# Designing a minibinder for a Pelagibius PAS domain-containing protein

The target is a PAS domain-containing protein from Pelagibius, possibly a single domain of it.

Target sequence: MQFLNQLGEPLLVELYQYWLARCDGRRAPARADIDPIDIPKLLPYVTLTEVLGDGARFRYRLAGTKVEERFGCSLTNCFVEDLMQGAYLTYVQDLYKKLLASFAPLYSESSFGLDRTPTFRAKRLMLPLSDNQQSANMVLSGMLYVPADPNDRSTVLRSLDRFNPPGRGAL

Starting binder: QIKIKFKKAKKLIKKYLKKAKKVLKKGKKGSKKGKKEFKKEKRLKKLDKYLDKFDPDDDEDFETFIYMFKWVLL

The predicted pose of the binder on its target:
Amino acid sequence: MQFLNQLGEPLLVELYQYWLARCDGRRAPARADIDPIDIPKLLPYVTLTEVLGDGARFRYRLAGTKVEERFGCSLTNCFVEDLMQGAYLTYVQDLYKKLLASFAPLYSESSFGLDRTPTFRAKRLMLPLSDNQQSANMVLSGMLYVPADPNDRSTVLRSLDRFNPPGRGAL
Amino acid sequence: QIKIKFKKAKKLIKKYLKKAKKVLKKGKKGSKKGKKEFKKEKRLKKLDKYLDKFDPDDDEDFETFIYMFKWVLL
Repeated sequence: MQFLNQLGEPLLVELYQYWLARCDGRRAPARADIDPIDIPKLLPYVTLTEVLGDGARFRYRLAGTKVEERFGCSLTNCFVEDLMQGAYLTYVQDLYKKLLASFAPLYSESSFGLDRTPTFRAKRLMLPLSDNQQSANMVLSGMLYVPADPNDRSTVLRSLDRFNPPGRGAL
Repeated sequence: QIKIKFKKAKKLIKKYLKKAKKVLKKGKKGSKKGKKEFKKEKRLKKLDKYLDKFDPDDDEDFETFIYMFKWVLL
């Protein structure tokens, strides 16, 4: 939690805190525990992704306007592999697989763009949702896109697992 | 006009509330289908009330409503 506060991204902190409050002692809330009317200001930055085939495919069910502007199209009911290609697709698929494997929140940053020159940096908080409390069947994500700094090609990957928190040798 | 969009949104909510009420009247209370429709009706009523807080002249408020509405119907 302290890590997200240090990023200076209050929208992502608010989303995490809302998700945490809905856990009610469980590792993750069910989808039905998340009420969009509780988080109206966050919704432009939020996606809801369905996990299909035990993690074989991922499909956007809902996406906020700020996310859809990045892609220039509606993401509703589109599969990840139909919206992305190449290294970007591989990167995003790996994030989903890592979230499923850990069954815990995952934060990431990386720079992306056209023509091998990054044009944006994505700050992504991914939060599992589970109807059975054994595996995630949906992923609630908050997305912030900022202009890429051509001098900053760093990547960030942080697990926010409360029950196995990051320490020495963590992700 | 944005006011027309919000009037259409109110009518759409009432349409889905009528559908949910019909299912609840004809269905067995406590059934899986009945419990699902009861949750949907409850959420639609909450959304209808929340719609009164939106500025009818604000396109961003309308986009937020549409997102909420789609989510409730999942």

All structures and binding effects here are computed predictions, not measurements.

## Design 1

Problem: What do K39R in the binder's second helix and W71F in its third do to the starting design?

Solution: Predicted binding is stronger, so this becomes the working design. Phe71 keeps tryptophan's packing on target Ile34, Pro36, Leu48 and Leu62, giving up only Leu43. Arg39 reaches target Ala32, though close to the like-charged Arg31. Binder Arg43 adds a hydrogen bond to the target's Ile34 backbone, and binder Val72 meets target Pro36. The smaller ring may let the helices settle better, but neither swap is tested alone.

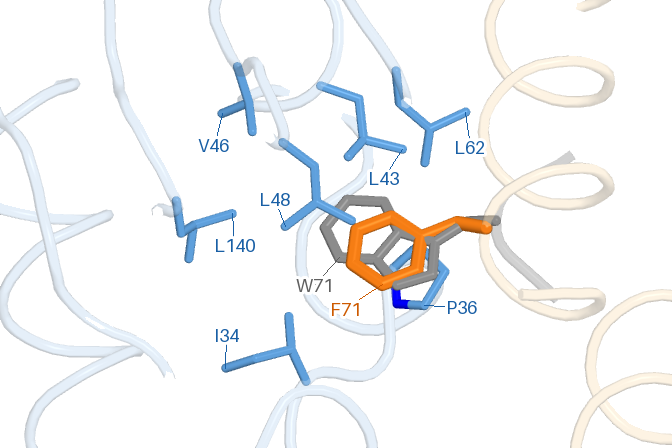
W71F near target Ile34, Pro36, Leu48 and Leu62, with the old side chain gray, the new one orange and target residues blue. In every panel, a dashed line is a polar contact in that particular model; a bond that most other predictions lack is treated as absent in the text.

## Design 2

Problem: How does the binder fare with Y67K and V72I, both in helix 3?

Solution: Predicted binding is about the same, and the working design stays. Tyr67 packed on target Leu43 and Leu62 and hydrogen-bonded to the Val46 backbone. Lysine trades these for a bond to the target's Ala63 backbone and a salt bridge with its Glu68. Ile72 adds target Ile37, while binder Lys70 and Leu74 leave target Leu62. Gains and losses seem to cancel.

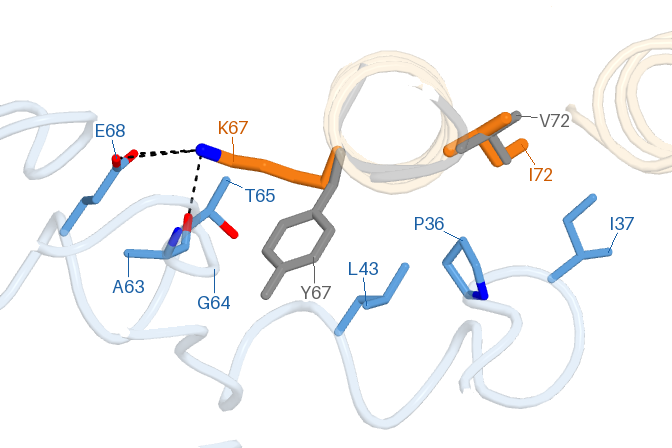
Y67K and V72I near target Pro36, Ile37, Ala63 and Glu68.

## Design 3

Problem: What follows from R43Q in helix 2 together with F71M?

Solution: The score hardly moves, so neither swap is kept. Gln43 still touches target Asp35 but lacks arginine's salt bridge to it and its hydrogen bonds to the Ala32 and Ile34 backbone. Met71 exchanges target Leu48 for packing and a backbone hydrogen bond with Arg31, which may compensate. Position 71 apparently accepts a flexible nonpolar chain.

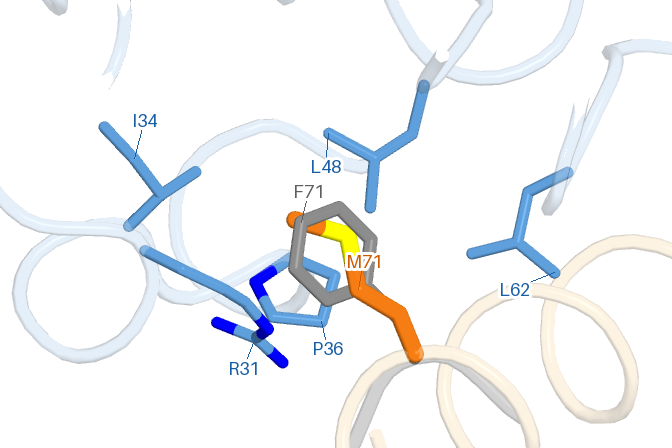
F71M near target Arg31, Ile34, Pro36, Leu48 and Leu62.

## Design 4

Problem: Suppose the binder takes R43M and, in helix 3, M68A. What happens?

Solution: The pair is predicted to weaken binding greatly and is dropped. Met43 loses arginine's polar bonds, much as glutamine did. Met68 covered target Pro36, Ile37, Pro40 and Leu43, whereas alanine reaches only Pro36. Leaving that nonpolar patch uncovered is probably the larger cost.

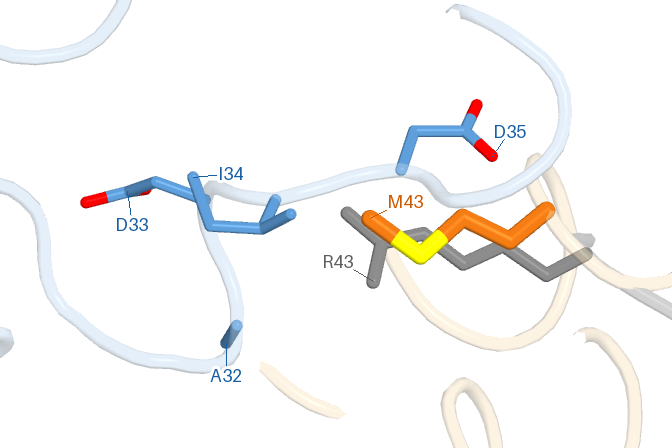
R43M beside target Ala32, Ile34 and Asp35.

## Design 5

Problem: What is the effect of L47F in helix 2 with L74V at the binder's tail?

Solution: This design is inferior by the score and is set aside. Phe47 packs on target Ile37 as leucine did. Val74 gains target Leu48 but loses its packing and backbone hydrogen bond with Arg31, which now bonds to binder Phe71. Binder Arg43 also loses its bonds to target Ile34 and Asp35, suggesting a shift across the interface.

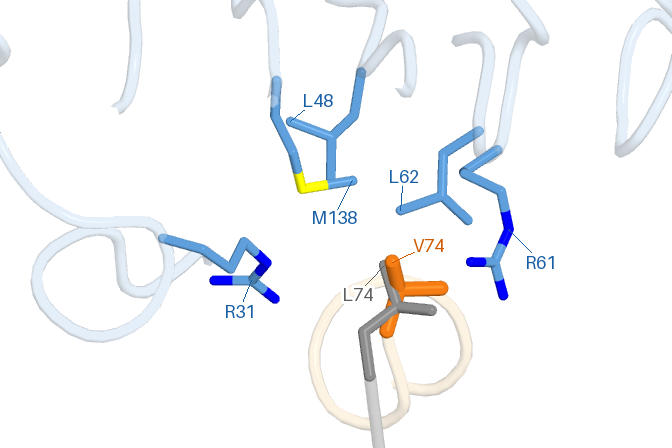
L74V near target Arg31, Leu48, Arg61 and Leu62.

## Design 6

Problem: How do the neighboring helix 2 swaps K46I and L47R perform?

Solution: Predicted binding is far weaker, and both are discarded. The binder cannot be placed reliably, so its new contacts are unknown. Lys46 formed salt bridges with target Asp35 and Asp38, which isoleucine cannot make. Arginine also puts a charge where Leu47 lay against target Ile37, a likely mismatch.

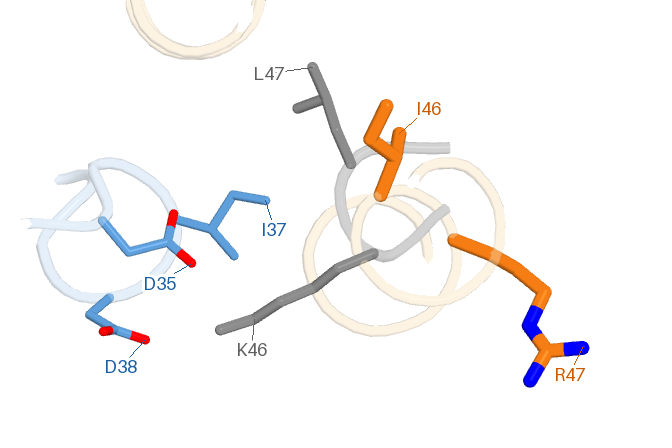
K46I and L47R near target Asp35, Ile37 and Asp38.

## Design 7

Problem: What comes of combining K46H with Y67F?

Solution: The combination is predicted to diminish binding, leaving the working design unchanged. His46, shorter than lysine and mostly neutral, keeps target Ile37 but loses the salt bridges. Phe67 preserves the ring's packing but has no hydroxyl to bond with the target's Val46 backbone. Binder Tyr50 also slips off target Pro40. Any of these losses could contribute.

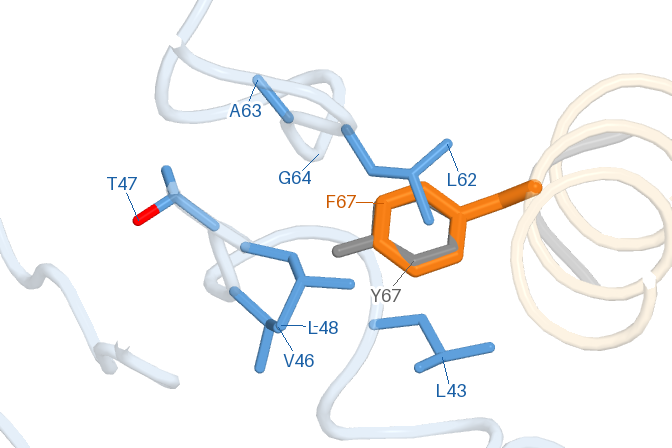
Y67F near target Leu43, Val46, Leu62, Ala63 and Gly64.

## Design 8

Problem: How does helix 3 respond to T64D and M68F?

Solution: These swaps are predicted to destabilize the complex severely and are not kept. The model settles on no dependable arrangement. Thr64 rested on target Pro40, a nonpolar surface that offers aspartate no charge partner. A rigid phenylalanine may also fit poorly where Met68 could bend among the target's side chains.

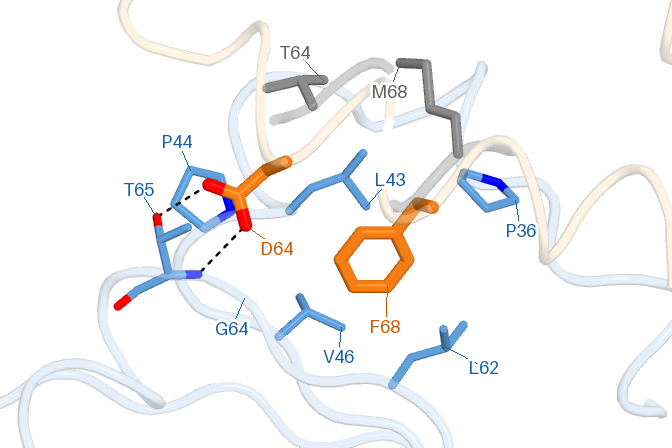
T64D and M68F near target Pro36, Leu43 and Pro44.

## Design 9

Problem: What happens in helix 2 with R43K and K46Y?

Solution: The design is far inferior by the score and goes no further. Its placement is too uncertain to read contacts from. Lys43 retains a positive charge, though without arginine's broad hydrogen-bonding group. Tyr46 removes the charge that paired with target Asp35 and Asp38, plausibly the greater loss.

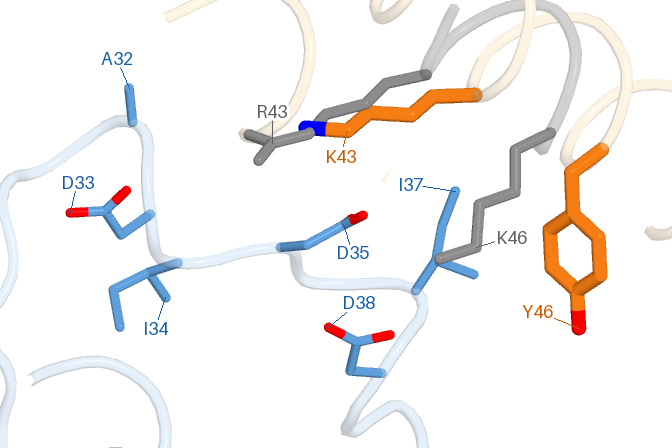
R43K and K46Y near target Ala32, Ile34, Asp35 and Asp38.

## Design 10

Problem: Where do Y67Q and L74M leave the binder?

Solution: Predicted binding is weaker, so the working design stands. Gln67 keeps only target Leu43, without the tyrosine's other contacts or the salt bridge that lysine found. Met74 adds target Leu48, but the backbone hydrogen bond with target Arg31 passes to binder Phe71. The uncompensated loss at position 67 may explain the drop.

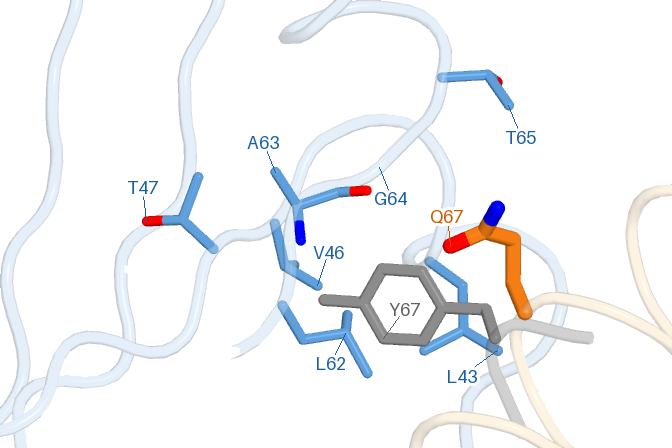
Y67Q near target Leu43, Val46, Leu62, Ala63 and Gly64.

## Design 11

Problem: What do the adjacent helix 3 swaps E63Q and T64I bring?

Solution: They are predicted to boost binding, and both enter the working design. Gln63 packs on target Thr65 as glutamate did, now without a charge. Ile64 keeps threonine's contact with target Pro40 and extends to Pro44. A larger nonpolar side chain plausibly suits these proline rings, though the swaps' shares cannot be separated.

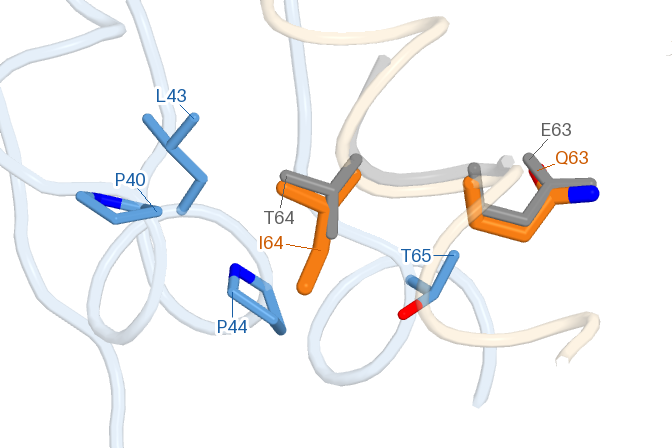
E63Q and T64I near target Pro40, Pro44 and Thr65.

## Design 12

Problem: How does the binder do with K46Y and M68N?

Solution: Predicted binding is much weaker, and the pair is rejected. No trustworthy model of the complex emerges. Tyr46 again cannot form salt bridges with target Asp35 and Asp38. Short, polar asparagine is probably a poor substitute for Met68 on the nonpolar patch around target Pro36 and Leu43.

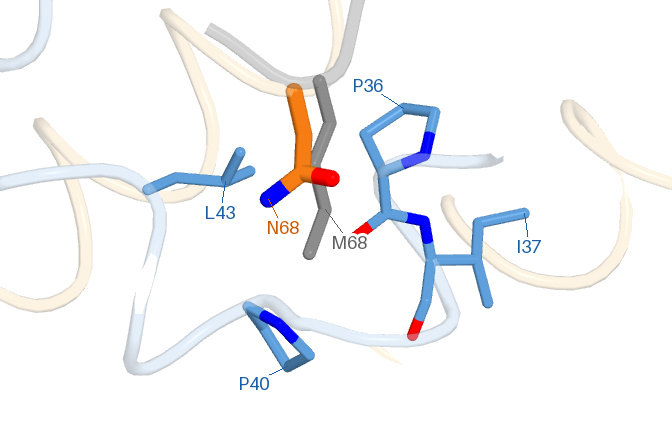
M68N near target Pro36, Ile37, Pro40 and Leu43.

## Design 13

Problem: What results from F71E and L74V near the binder's end?

Solution: They are predicted to destabilize the complex sharply, so neither is retained. Where the binder sits is unresolved. Phe71 lay among target Ile34, Pro36, Leu48 and Leu62, where burying glutamate's charge should be costly. Val74 also shortens a side chain that packed on target Arg31 and Arg61.

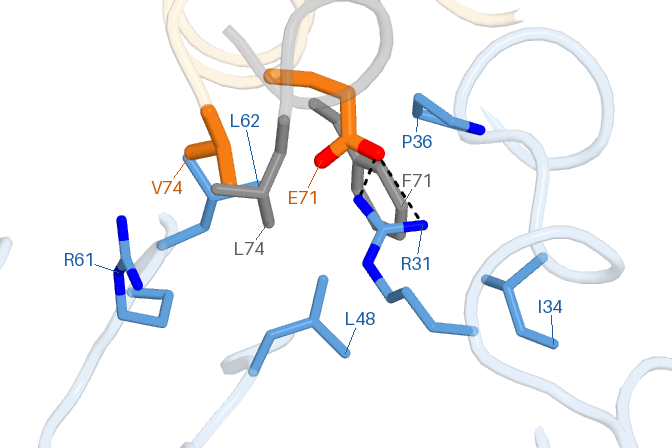
F71E and L74V near target Arg31, Ile34, Pro36, Leu48, Arg61 and Leu62.

## Design 14

Problem: What about I13M in helix 1, paired with K46R?

Solution: This design is superior by the score and becomes the working design. Position 13 has no consistent target contact before or after. Arg46 keeps lysine's salt bridges with target Asp35 and Asp38 and its packing on Ile37. Arginine may span the aspartates more comfortably, but the unchanged contacts do not explain the gain.

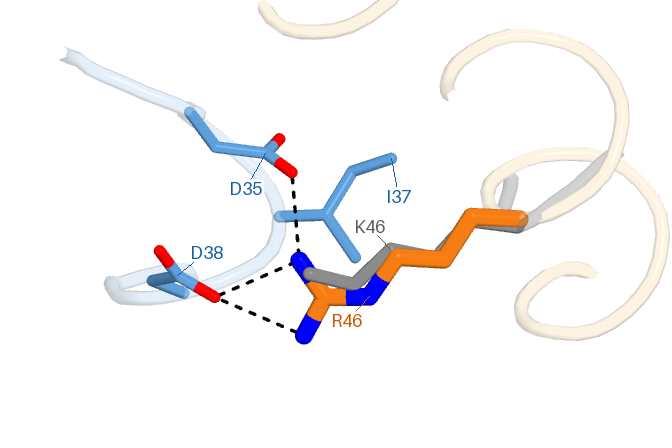
K46R beside target Asp35, Ile37 and Asp38.

## Design 15

Problem: What does R43K do alongside L74Q?

Solution: Together they are predicted to diminish binding greatly, and both are dropped. Lys43 still bonds to the target's Ala32 and Ile34 backbone, but loses Asp35 and sits near the positive Arg31. Gln74 hydrogen-bonds to target Arg61 while letting go of Arg31. Binder Ile64 and Tyr67 lose packing on target Pro44 and Val46, respectively, hinting at wider loosening.

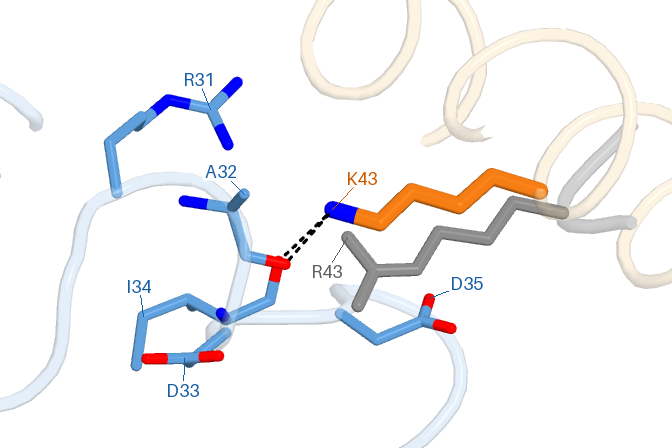
R43K near target Arg31, Ala32, Ile34 and Asp35.

## Design 16

Problem: How do two phenylalanines, V72F and L74F, affect the binder?

Solution: The design is markedly inferior by the score and is not adopted. Val72 only grazed target Pro36, while Phe72 packs on it and Ile37. Phe74 gains target Leu48 and Met138 but loses Leu62 and the hydrogen bond with Arg31. Binder Arg39 leaves target Ala32, and binder Arg43 loses its bond to target Ile34 and nears Arg31. The added bulk may displace helix 2.

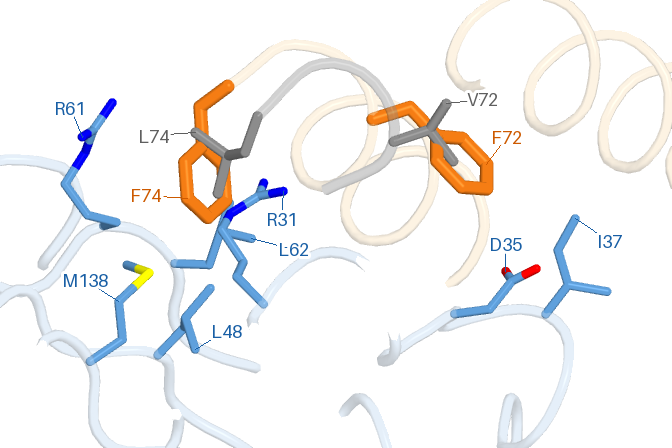
V72F and L74F near target Arg31, Ile37, Leu48, Leu62 and Met138.

## Design 17

Problem: What is the outcome of R39I and R43F in helix 2?

Solution: The pair is predicted to weaken binding, so the working design remains. Ile39 keeps target Ala32 and removes the like charge near Arg31. Phe43 touches target Asp35 but cannot make arginine's salt bridge or hydrogen bonds. Those losses seem to outweigh any relief from repulsion.

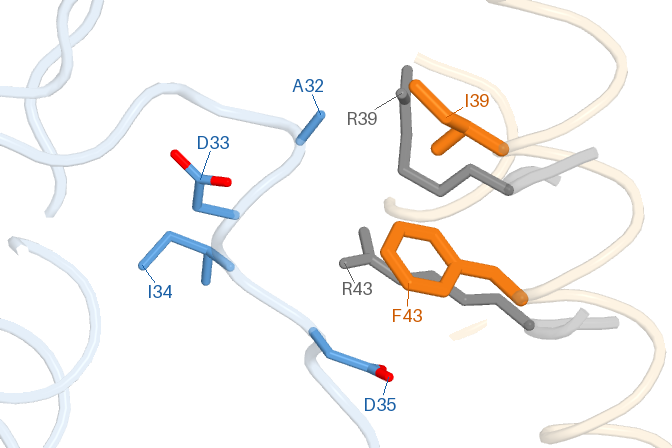
R39I and R43F near target Ala32, Ile34 and Asp35.

## What this target wants from a binder

Design 14 is the best overall. It carries I13M, K39R, K46R, E63Q, T64I and W71F, with a confidently modeled interface and far stronger predicted binding than the start.

Final binder: QIKIKFKKAKKLMKKYLKKAKKVLKKGKKGSKKGKKEFRKEKRLKRLDKYLDKFDPDDDEDFQIFIYMFKFVLL

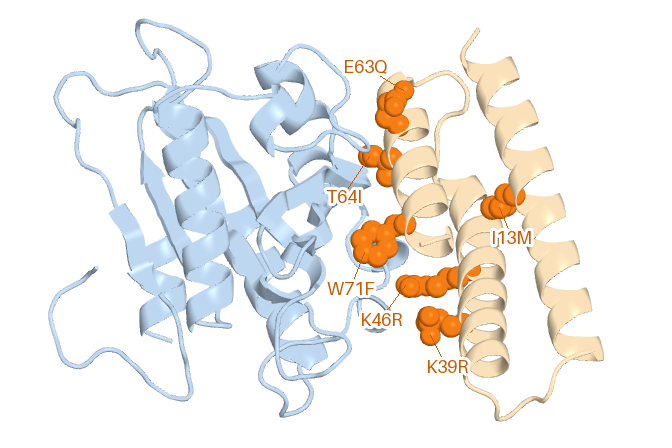
The final complex, with the target pale blue, the binder pale orange and side chains that differ from the start as orange spheres.

Every swap was tested with a partner, so preferences at single positions are inferences. On binder helix 2, the predictions favor a positive charge at 46, facing target Asp35 and Asp38, with arginine in the best design. They also favor Arg43 beside the target's Ala32 to Asp35 stretch, although glutamine is tolerated alongside Met71. Binder Leu47 and Tyr50 cover target Ile37.

On helix 3, they favor nonpolar packing: Ile64 on target Pro44, flexible Met68 across target Pro36, Ile37, Pro40 and Leu43, and phenylalanine or methionine at 71 against target Ile34, Pro36 and Leu62. Binder Tyr67 combines packing with a backbone hydrogen bond, though lysine ties with it when paired with Ile72. At the tail, Leu74 suits target Arg31, Arg61 and Leu62, and every design that replaces it scores worse.

The predictions argue against removing the charge at binder position 46, placing acids at 64 or 71, replacing Met68 with a small, polar or aromatic residue, and crowding 72 and 74 with rings.